An aspartate sits among hydrophobic side chains on one helix of this target, the THUMP domain-containing protein from Candidatus Marsarchaeota. That helix, with a neighboring loop and strand, forms the site for a 71-residue helical minibinder.

Target: MTGPAWLKSDEDLECEEPKAYVVVCSKAGKENSAFTEALDVLILSEAKPVLLKRTKTGGVFVFSISKDAAGRARALFKRGCAAISNVLYGEKVFTNMHELEGVLKSERVSIRIREKGDAFKDLQERSGSKASVLEVFEECAFLCTQKWV

Starting binder: SKKEELLEIIKEAREEYPNSYSKAFYKALYEIRKADGKIYNEILNLLYKMGYSEDGKENFEVIIEFLEKLN

Folding the sequences together gives this model.
């Protein structure tokens, strides 16, 4: 035995839990406050948040959360957020264009390009439902299916 | 001291989730929030400014360094 597990620097891997994703958009000029508001909500929700992405401006960021916490998180976000303009929730992430073929057939799905990159270089922004949004980053895209704020 | 109390919270969180720095990290934040809301908010602002990482160990290192500098 090499000692208590918390002493190991590269201990692999948490057990996989069902994951969901929350995309948060700040109000203009309130990026710091939006981040701290969102993280606080997710901590209070016991959502086990992990920050996955943040745009260069800091105005859009994505957390993974435990799916089991989604109801509590939604309720807290809906109580009111002073610095946040939009909160979207989804359960799917994609890493290449091939995986998106089915999603792209639906004209209802909005496409928002947050970061450009080679993985999704042929995608173009388009307007559709505000509650069904593909949020596209350099190497991954999140399909959001609910609008919480 | 408050510093010692908050560092003990970090230690206990890491012991509770020995196989997941991410779970330990948010457990620690949850308990720090209960122990001292002002320092908790300072930590959240620090995370915004200095530490974004998908590696939970790096996030812990940022918080530990901040706490070690408290008087």
């Amino acid at each position: 035995m090499t000692g208590p597990a918390w002493l190991k620097s590269d201990e692999d891997l948490e057990c996989e839990e069902p994951k969901a994703y929350v995309v948060v958009c700040s109000k203009a000029g309130k990026e710091n406050s939006a981040f701290t508001e969102a993280l606080d909500v997710l901590i209070l929700s016991e959502a086990k948040p992990v920050l996955l992405k943040r745009t260069k401006t800091g105005g859009v960021f994505v957390f993974s959360i435990s799916k089991d916490a989604a109801g509590r998180a939604r309720a807290l976000f809906k109580r009111g957020c002073a610095a946040i303009s939009n909160v979207l929730y989804g359960e799917k992430v994609f890493t290449n264009m091939h995986e998106l073929e089915g999603v792209l057939k639906s004209e209802r799905v909005s496409i928002r390009i947050r970061e450009k990159g080679d993985a999704f270089k042929d995608l173009q922004e388009r307007s559709g439902s505000k509650a069904s949004v593909l949020e596209v980053f350099e190497e991954c895209a999140f399909l959001c299916t609910q609008k919480w704020v | 001291s408050k510093k010692e109390e908050l560092l003990e919270i970090i230690k206990e969180a890491r012991e509770e989730y020995p196989n997941s720095y991410s779970k330990a990290f948010y457990k620690a934040l949850y308990e720090i929030r209960k122990a001292d809301g002002k320092i908790y908010n300072e930590i959240l602002n620090l995370l915004y400014k200095m530490g974004y990482s998908e590696d939970g160990k790096e996030n812990f290192e940022v918080i530990i360094e901040f706490l070690e500098k408290l008087n």

All structures and binding outcomes here are computational estimates, and none has been measured.

The aspartate is target Asp40, which starts out with a salt bridge to Arg33 on the binder's second helix and a hydrogen bond to Tyr40 on its third. Binder Tyr26, Leu29 and Tyr30 gather around target Ile43, while binder Leu44, Tyr48 and Tyr52 reach target Leu39, Phe35 and Leu51, respectively. Every mutation is made in the binder, and each mutant is compared with the baseline, the best design so far.

## Mutant 1

K34R/Y40F is predicted to diminish binding sharply. Binder Tyr40 packs against target Asp40 and hydrogen-bonds to it, whereas binder Lys34 has no consistent partner. Phenylalanine lacks the hydroxyl for that bond, but the mutant yields no reliable bound structure, and neither mutation can be singled out.

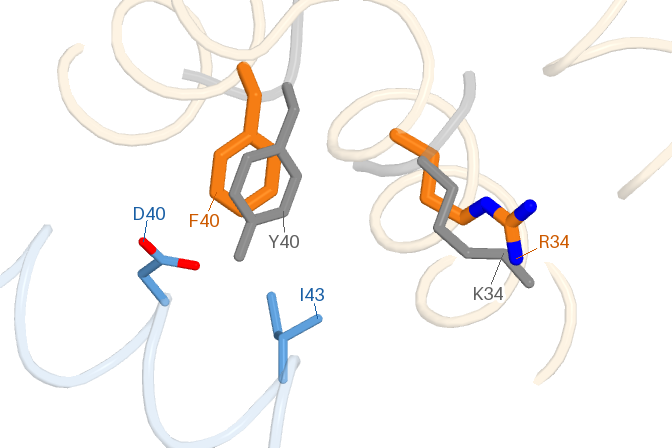
Y40F and K34R with target Asp40 and Ile43; old side chains are gray, new ones orange and target residues blue. Each close-up shows one of several predicted models, with close polar atoms joined by dashes; a bond that most other predictions lack is treated as absent in the text.

## Mutant 2

Y26M/Y48N comes out far behind in the prediction. Binder Tyr48 lies against target Glu31, Asn32, Phe35 and Arg54, with a backbone hydrogen bond to Arg54. The smaller Asn48 instead touches target Thr36 and bonds to the Ser33 backbone. Binder Met26 trades target Ile43, Lys48 and Pro49 for Leu39. The binder shifts, and its Leu44 loses target Thr36 and Leu39, suggesting that one or both rings hold it in register.

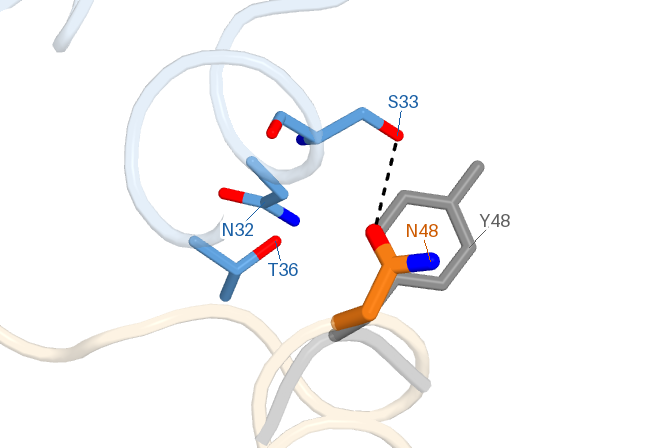
Y48N near target Asn32, Ser33 and Thr36, with the old binder laid onto the new pose.

## Mutant 3

N19D/Y48F leaves predicted binding essentially unchanged, and the starting design remains the baseline. Binder Phe48 keeps the tyrosine's packing partners and the backbone hydrogen bond to target Arg54, so the ring appears to matter more than its hydroxyl. Binder Asn19 only grazes target residues 11 to 14, and Asp19 finds no lasting contact.

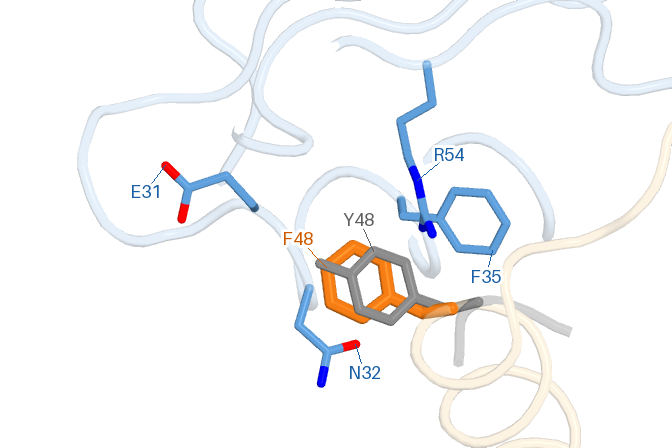
Y48F with target Glu31, Asn32, Phe35 and Arg54.

## Mutant 4

Y26H/Y40F is predicted to boost binding and becomes the baseline. Binder His26 gives up target Ile43, stays against Lys48 and Pro49, and adds a hydrogen bond to the Pro49 backbone. A small polar ring plausibly suits this loop, where it can both pack and bond. Binder Phe40 loses the hydrogen bond to target Asp40 but still packs there and now reaches Ile43.

Elsewhere, binder Tyr48 gains target Phe61, binder Tyr52 gains target Leu39, and binder Arg14 leaves target Trp6. The credit belongs to the pair, but Y40F is evidently acceptable here, which casts suspicion on K34R or its combination with Y40F in the first mutant.

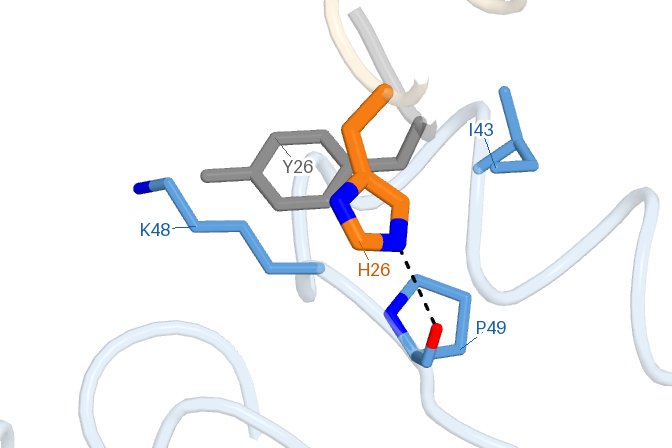
Y26H with target Ile43, Lys48 and Pro49.

## Mutant 5

N19E/L44H/E54Y is expected to be a much weaker binder. In the baseline, binder Asn19 rests on target Leu13, binder Glu54 on target Val50, and binder Leu44 on target Thr36, Leu39 and Asp40. No dependable complex emerges for the mutant. A polar ring may fit the leucine's place on the target helix poorly, though either loop mutation could contribute.

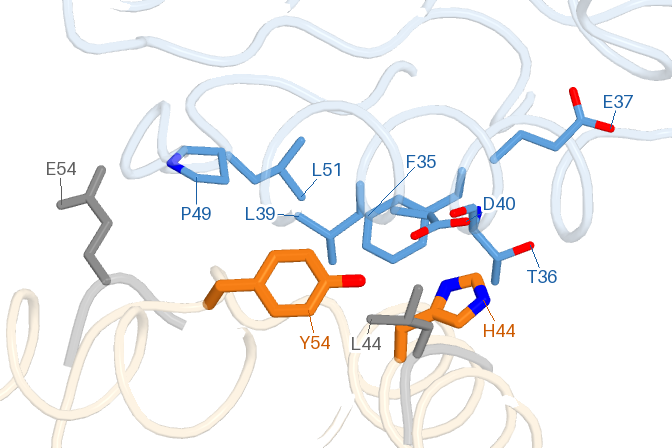
E54Y and L44H laid onto the earlier pose, near target Thr36, Leu39, Asp40, Pro49 and Leu51.

## Mutant 6

L44Y/Y52A is computed to be strongly unfavorable. Binder Tyr52 now covers target Phe35, Leu39, Val50 and Leu51 and hydrogen-bonds to the Pro49 backbone, a reach alanine cannot match. A tyrosine replacing binder Leu44 may meanwhile crowd target Thr36, Leu39 and Asp40. Both explanations are inferences, since the mutant's placement is uncertain.

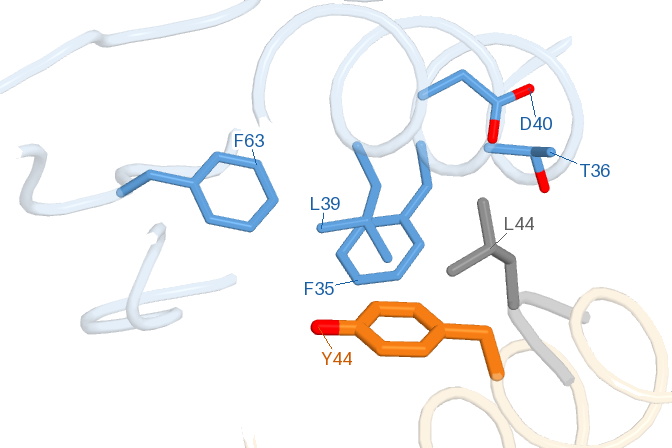
L44Y with target Phe35, Thr36, Leu39, Asp40 and Phe63.

## Mutant 7

N19D/L44K/E54L is expected to hurt badly. The baseline contacts with target Leu13, the target helix and Val50 give way to no credible binding mode. Binder Lys44 could in principle pair with target Asp40, but it would also bring a charge against Leu39. Since N19D has appeared in a neutral mutant, L44K and E54L are the likelier causes.

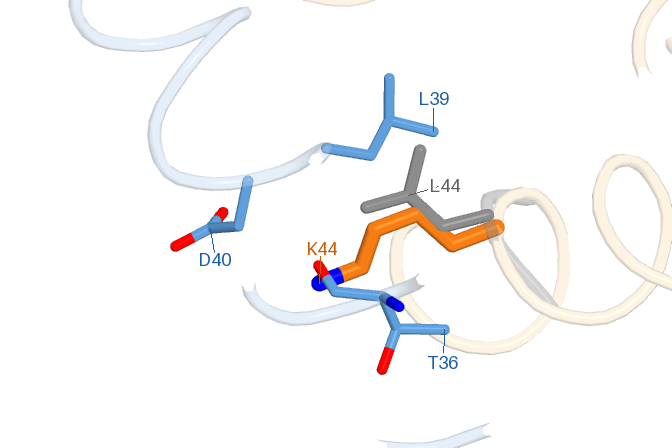
L44K with target Thr36, Leu39 and Asp40.

## Mutant 8

With L29F/R33M, the design falls far behind in the prediction. Binder Leu29 packs on target Ile43, and binder Arg33 pairs with target Asp40 while leaning on target Leu44. Methionine cannot form that salt bridge, and phenylalanine needs more room than leucine. Either might explain why the mutant has no well-defined place on the target.

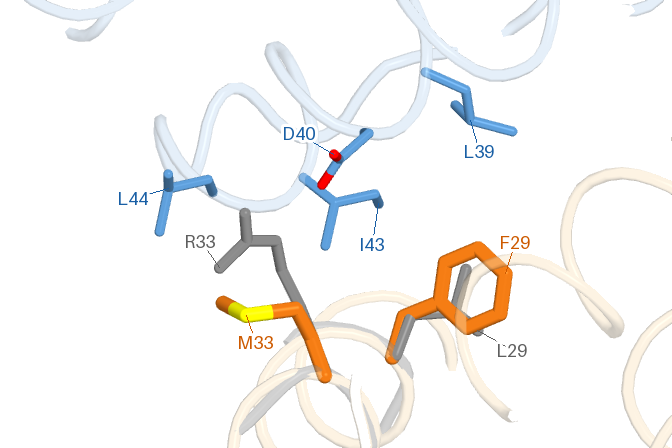
R33M and L29F laid onto the earlier pose, with target Leu39, Asp40, Ile43 and Leu44.

## Mutant 9

K23D/F25V comes out ahead in the prediction, and both mutations are carried forward. Binder Lys23 brushes target Asp12, whereas Asp23 brushes target Lys48. Binder position 25 has no regular contact before or after, and binder Tyr52 loses target Val50. An acid near the target's lysine may be electrostatically preferable, but the contacts do not really explain the gain.

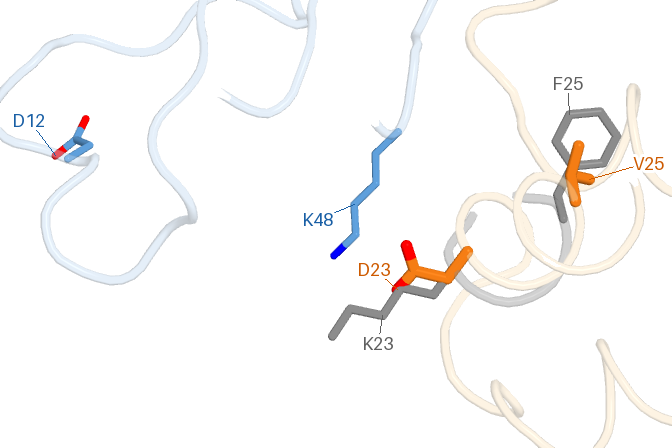
K23D and F25V with target Asp12 and Lys48.

## Mutant 10

A large loss of binding is predicted for L29F/E54A. Binder Phe29 still meets target Ile43, but binder Tyr30 no longer does, perhaps because the new ring crowds it. Binder Ala54 retains only a glancing contact with target Val50, where the glutamate packs. A salt bridge appears between binder Asp23 and target Lys48 without rescuing the mutant.

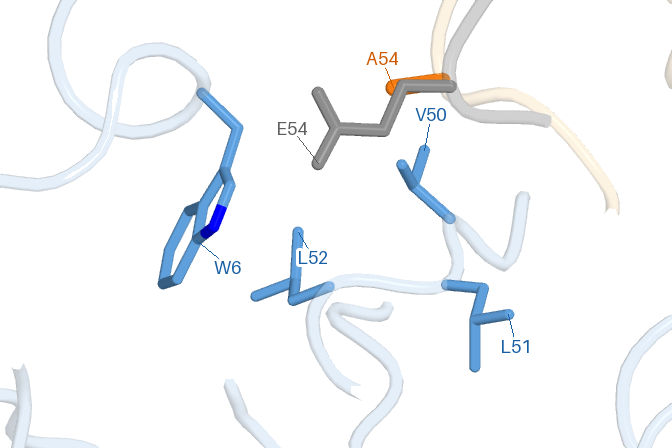
E54A with target Trp6, Val50, Leu51 and Leu52.

## Mutant 11

E5K/S22L/E54S is computed to be about neutral and is not kept. Binder Leu22 packs on target Val50, which the serine does not, while binder Ser54 gives up the glutamate's packing and merely skims Val50 and Leu51. Binder position 5 stays out of contact. Gain and loss may cancel. If shortening residue 54 is tolerable, L29F looks the more suspect half of the previous mutant.

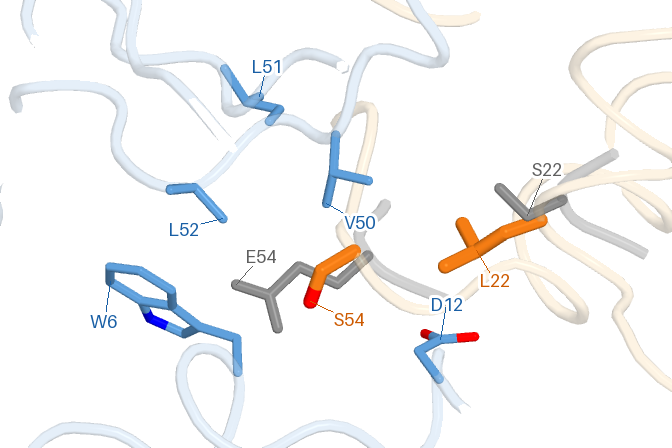
E54S and S22L with target Trp6, Asp12, Val50, Leu51 and Leu52.

## Mutant 12

R33K/Y52F is predicted to diminish binding greatly. Binder Lys33 keeps the salt bridge to target Asp40 but loses the arginine's packing on target Leu44. Binder Phe52 still covers target Phe35, Leu39 and Leu51 but loses the hydrogen bond to the Pro49 backbone. Binder Asp23 again pairs with target Lys48. Each conservative mutation preserves only part of the original residue's job, and either omission could be costly.

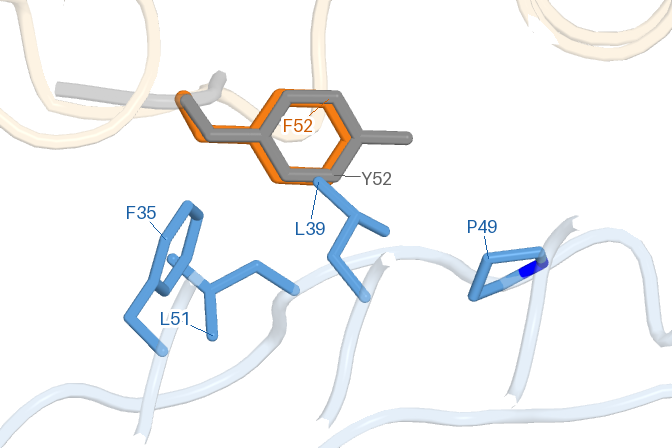
Y52F with target Phe35, Leu39, Pro49 and Leu51.

## Mutant 13

Y48R/Y52K is expected to be a far weaker binder. The two binder tyrosines flank target Phe35, with Tyr48 extending to Phe61 and Tyr52 to Leu39 and Leu51. Their replacements produce no trustworthy complex. Flexible cations are probably poor cover for this hydrophobic surface, and binder Arg48 may also be repelled by target Arg54.

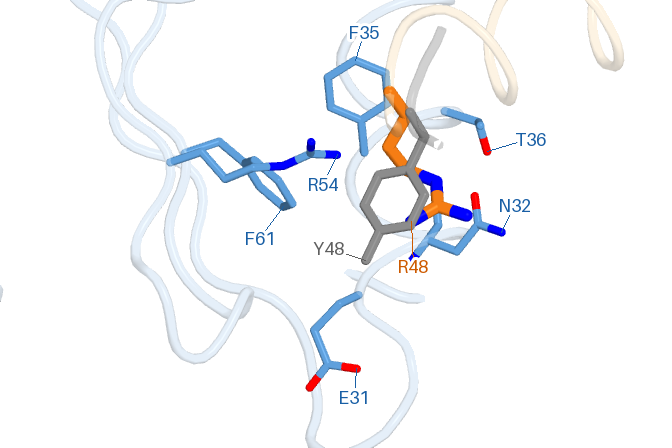
Y48R laid onto the earlier pose, with target Glu31, Asn32, Phe35, Arg54 and Phe61.

## Mutant 14

L29H/Y52R is computed to be highly unfavorable. Binder Leu29 on target Ile43 and binder Tyr52 on target Phe35, Leu39 and Leu51 both supply nonpolar packing, and the prediction cannot settle the mutant against the target. Burying histidine or arginine there would presumably strip away water with little compensation.

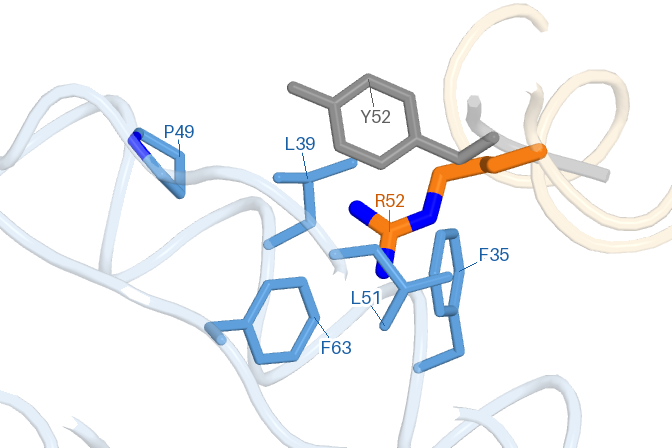
Y52R laid onto the earlier pose, with target Phe35, Leu39, Pro49, Leu51 and Phe63.

## Mutant 15

L44S/Y52N comes out a long way behind in the prediction. Binder Leu44 and Tyr52 both contact target Leu39, and the mutant has no convincing bound arrangement. Serine and asparagine are likely too short and polar to fill that space. Small, large and charged replacements at binder position 44 have all accompanied predicted losses, though never as lone mutations.

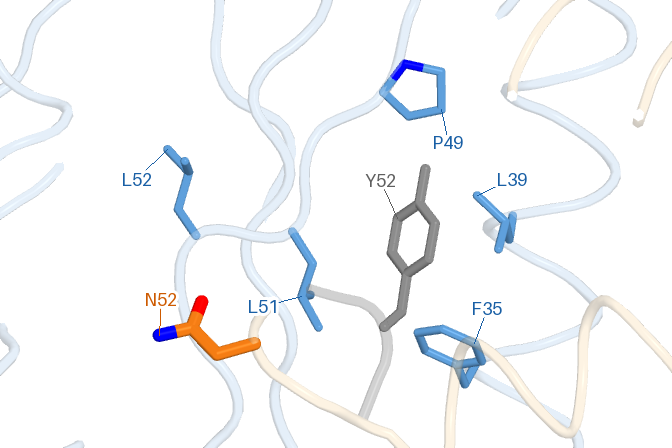
Y52N laid onto the earlier pose, with target Phe35, Leu39, Pro49, Leu51 and Leu52.

## Mutant 16

Y48R/E54Y is expected to hurt binding severely. It replaces the binder ring that spans target Glu31, Asn32, Phe35, Arg54 and Phe61, along with the binder glutamate on target Val50, and no secure placement results. Arginine again looks a poor substitute for the ring, even with Tyr52 intact, but E54Y has also appeared in a heavy loss and may share the blame.

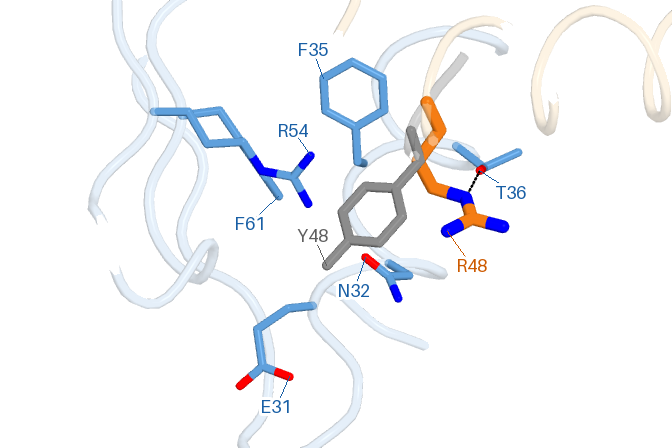
Y48R with target Glu31, Asn32, Phe35, Thr36, Arg54 and Phe61.

## Mutant 17

I10A/S22L/L46Y is expected to be a stronger binder and becomes the baseline. Binder Leu22 adds hydrophobic packing on target Val50, this time with binder Glu54 retained. Binder positions 10 and 46 have no persistent target contact in either form. The leucine is the most direct explanation, but its earlier appearance is in a neutral mutant, and the other two mutations could act through the binder's fold.

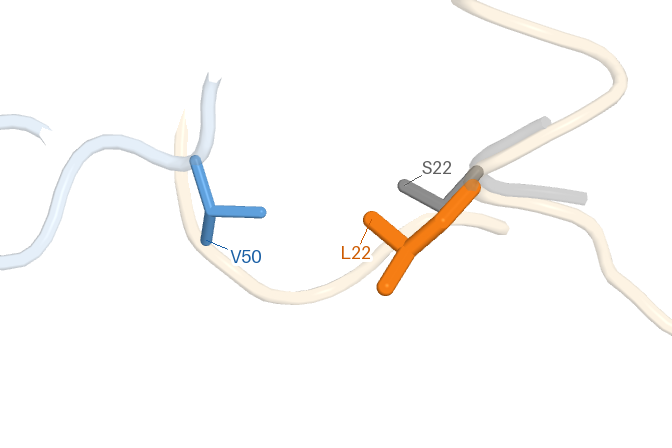
S22L with target Val50.

## What this target wants

The best design overall is the last mutant, which carries I10A/S22L/K23D/F25V/Y26H/Y40F/L46Y. It comes out far ahead of the start in the prediction, with a confidently modelled interface.

Final binder: SKKEELLEIAKEAREEYPNSYLDAVHKALYEIRKADGKIFNEILNYLYKMGYSEDGKENFEVIIEFLEKLN

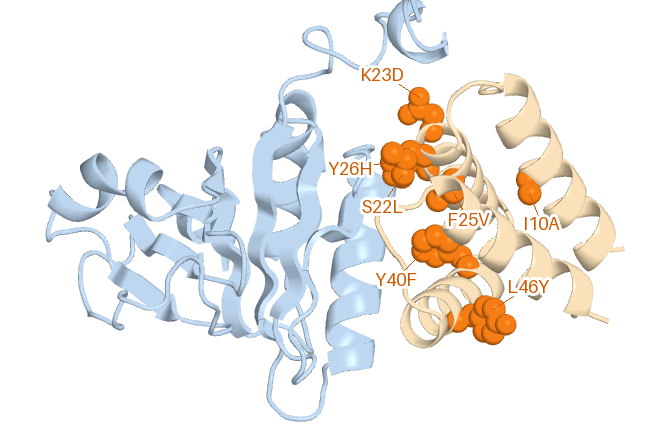
The final complex, with the target pale blue, the binder pale orange and side chains that differ from the start as orange spheres.

The predictions favor broad nonpolar coverage with a few well-placed polar bonds. Binder position 48 wants an aromatic ring against target Phe35, Arg54 and Phe61, with tyrosine and phenylalanine about equal where compared. Position 52 favors tyrosine, which covers target Phe35, Leu39 and Leu51 while bonding to the Pro49 backbone. Leucines at binder positions 44 and 29 suit target Leu39 and Ile43, with binder Tyr30 and Phe40 completing the packing around Ile43.

Target Asp40 appears best served by binder Arg33, which supplies both a salt bridge and packing on target Leu44. Toward the target's loop and strand, the favored design places binder His26 at Pro49 and binder Leu22 on Val50.

The predictions argue against charged or small polar residues at binder positions 44, 48 and 52, against rings at 29 and 44, and against assuming that a conservative swap at 33 or 52 is harmless. Because every mutant combines mutations, these preferences for individual positions remain inferences.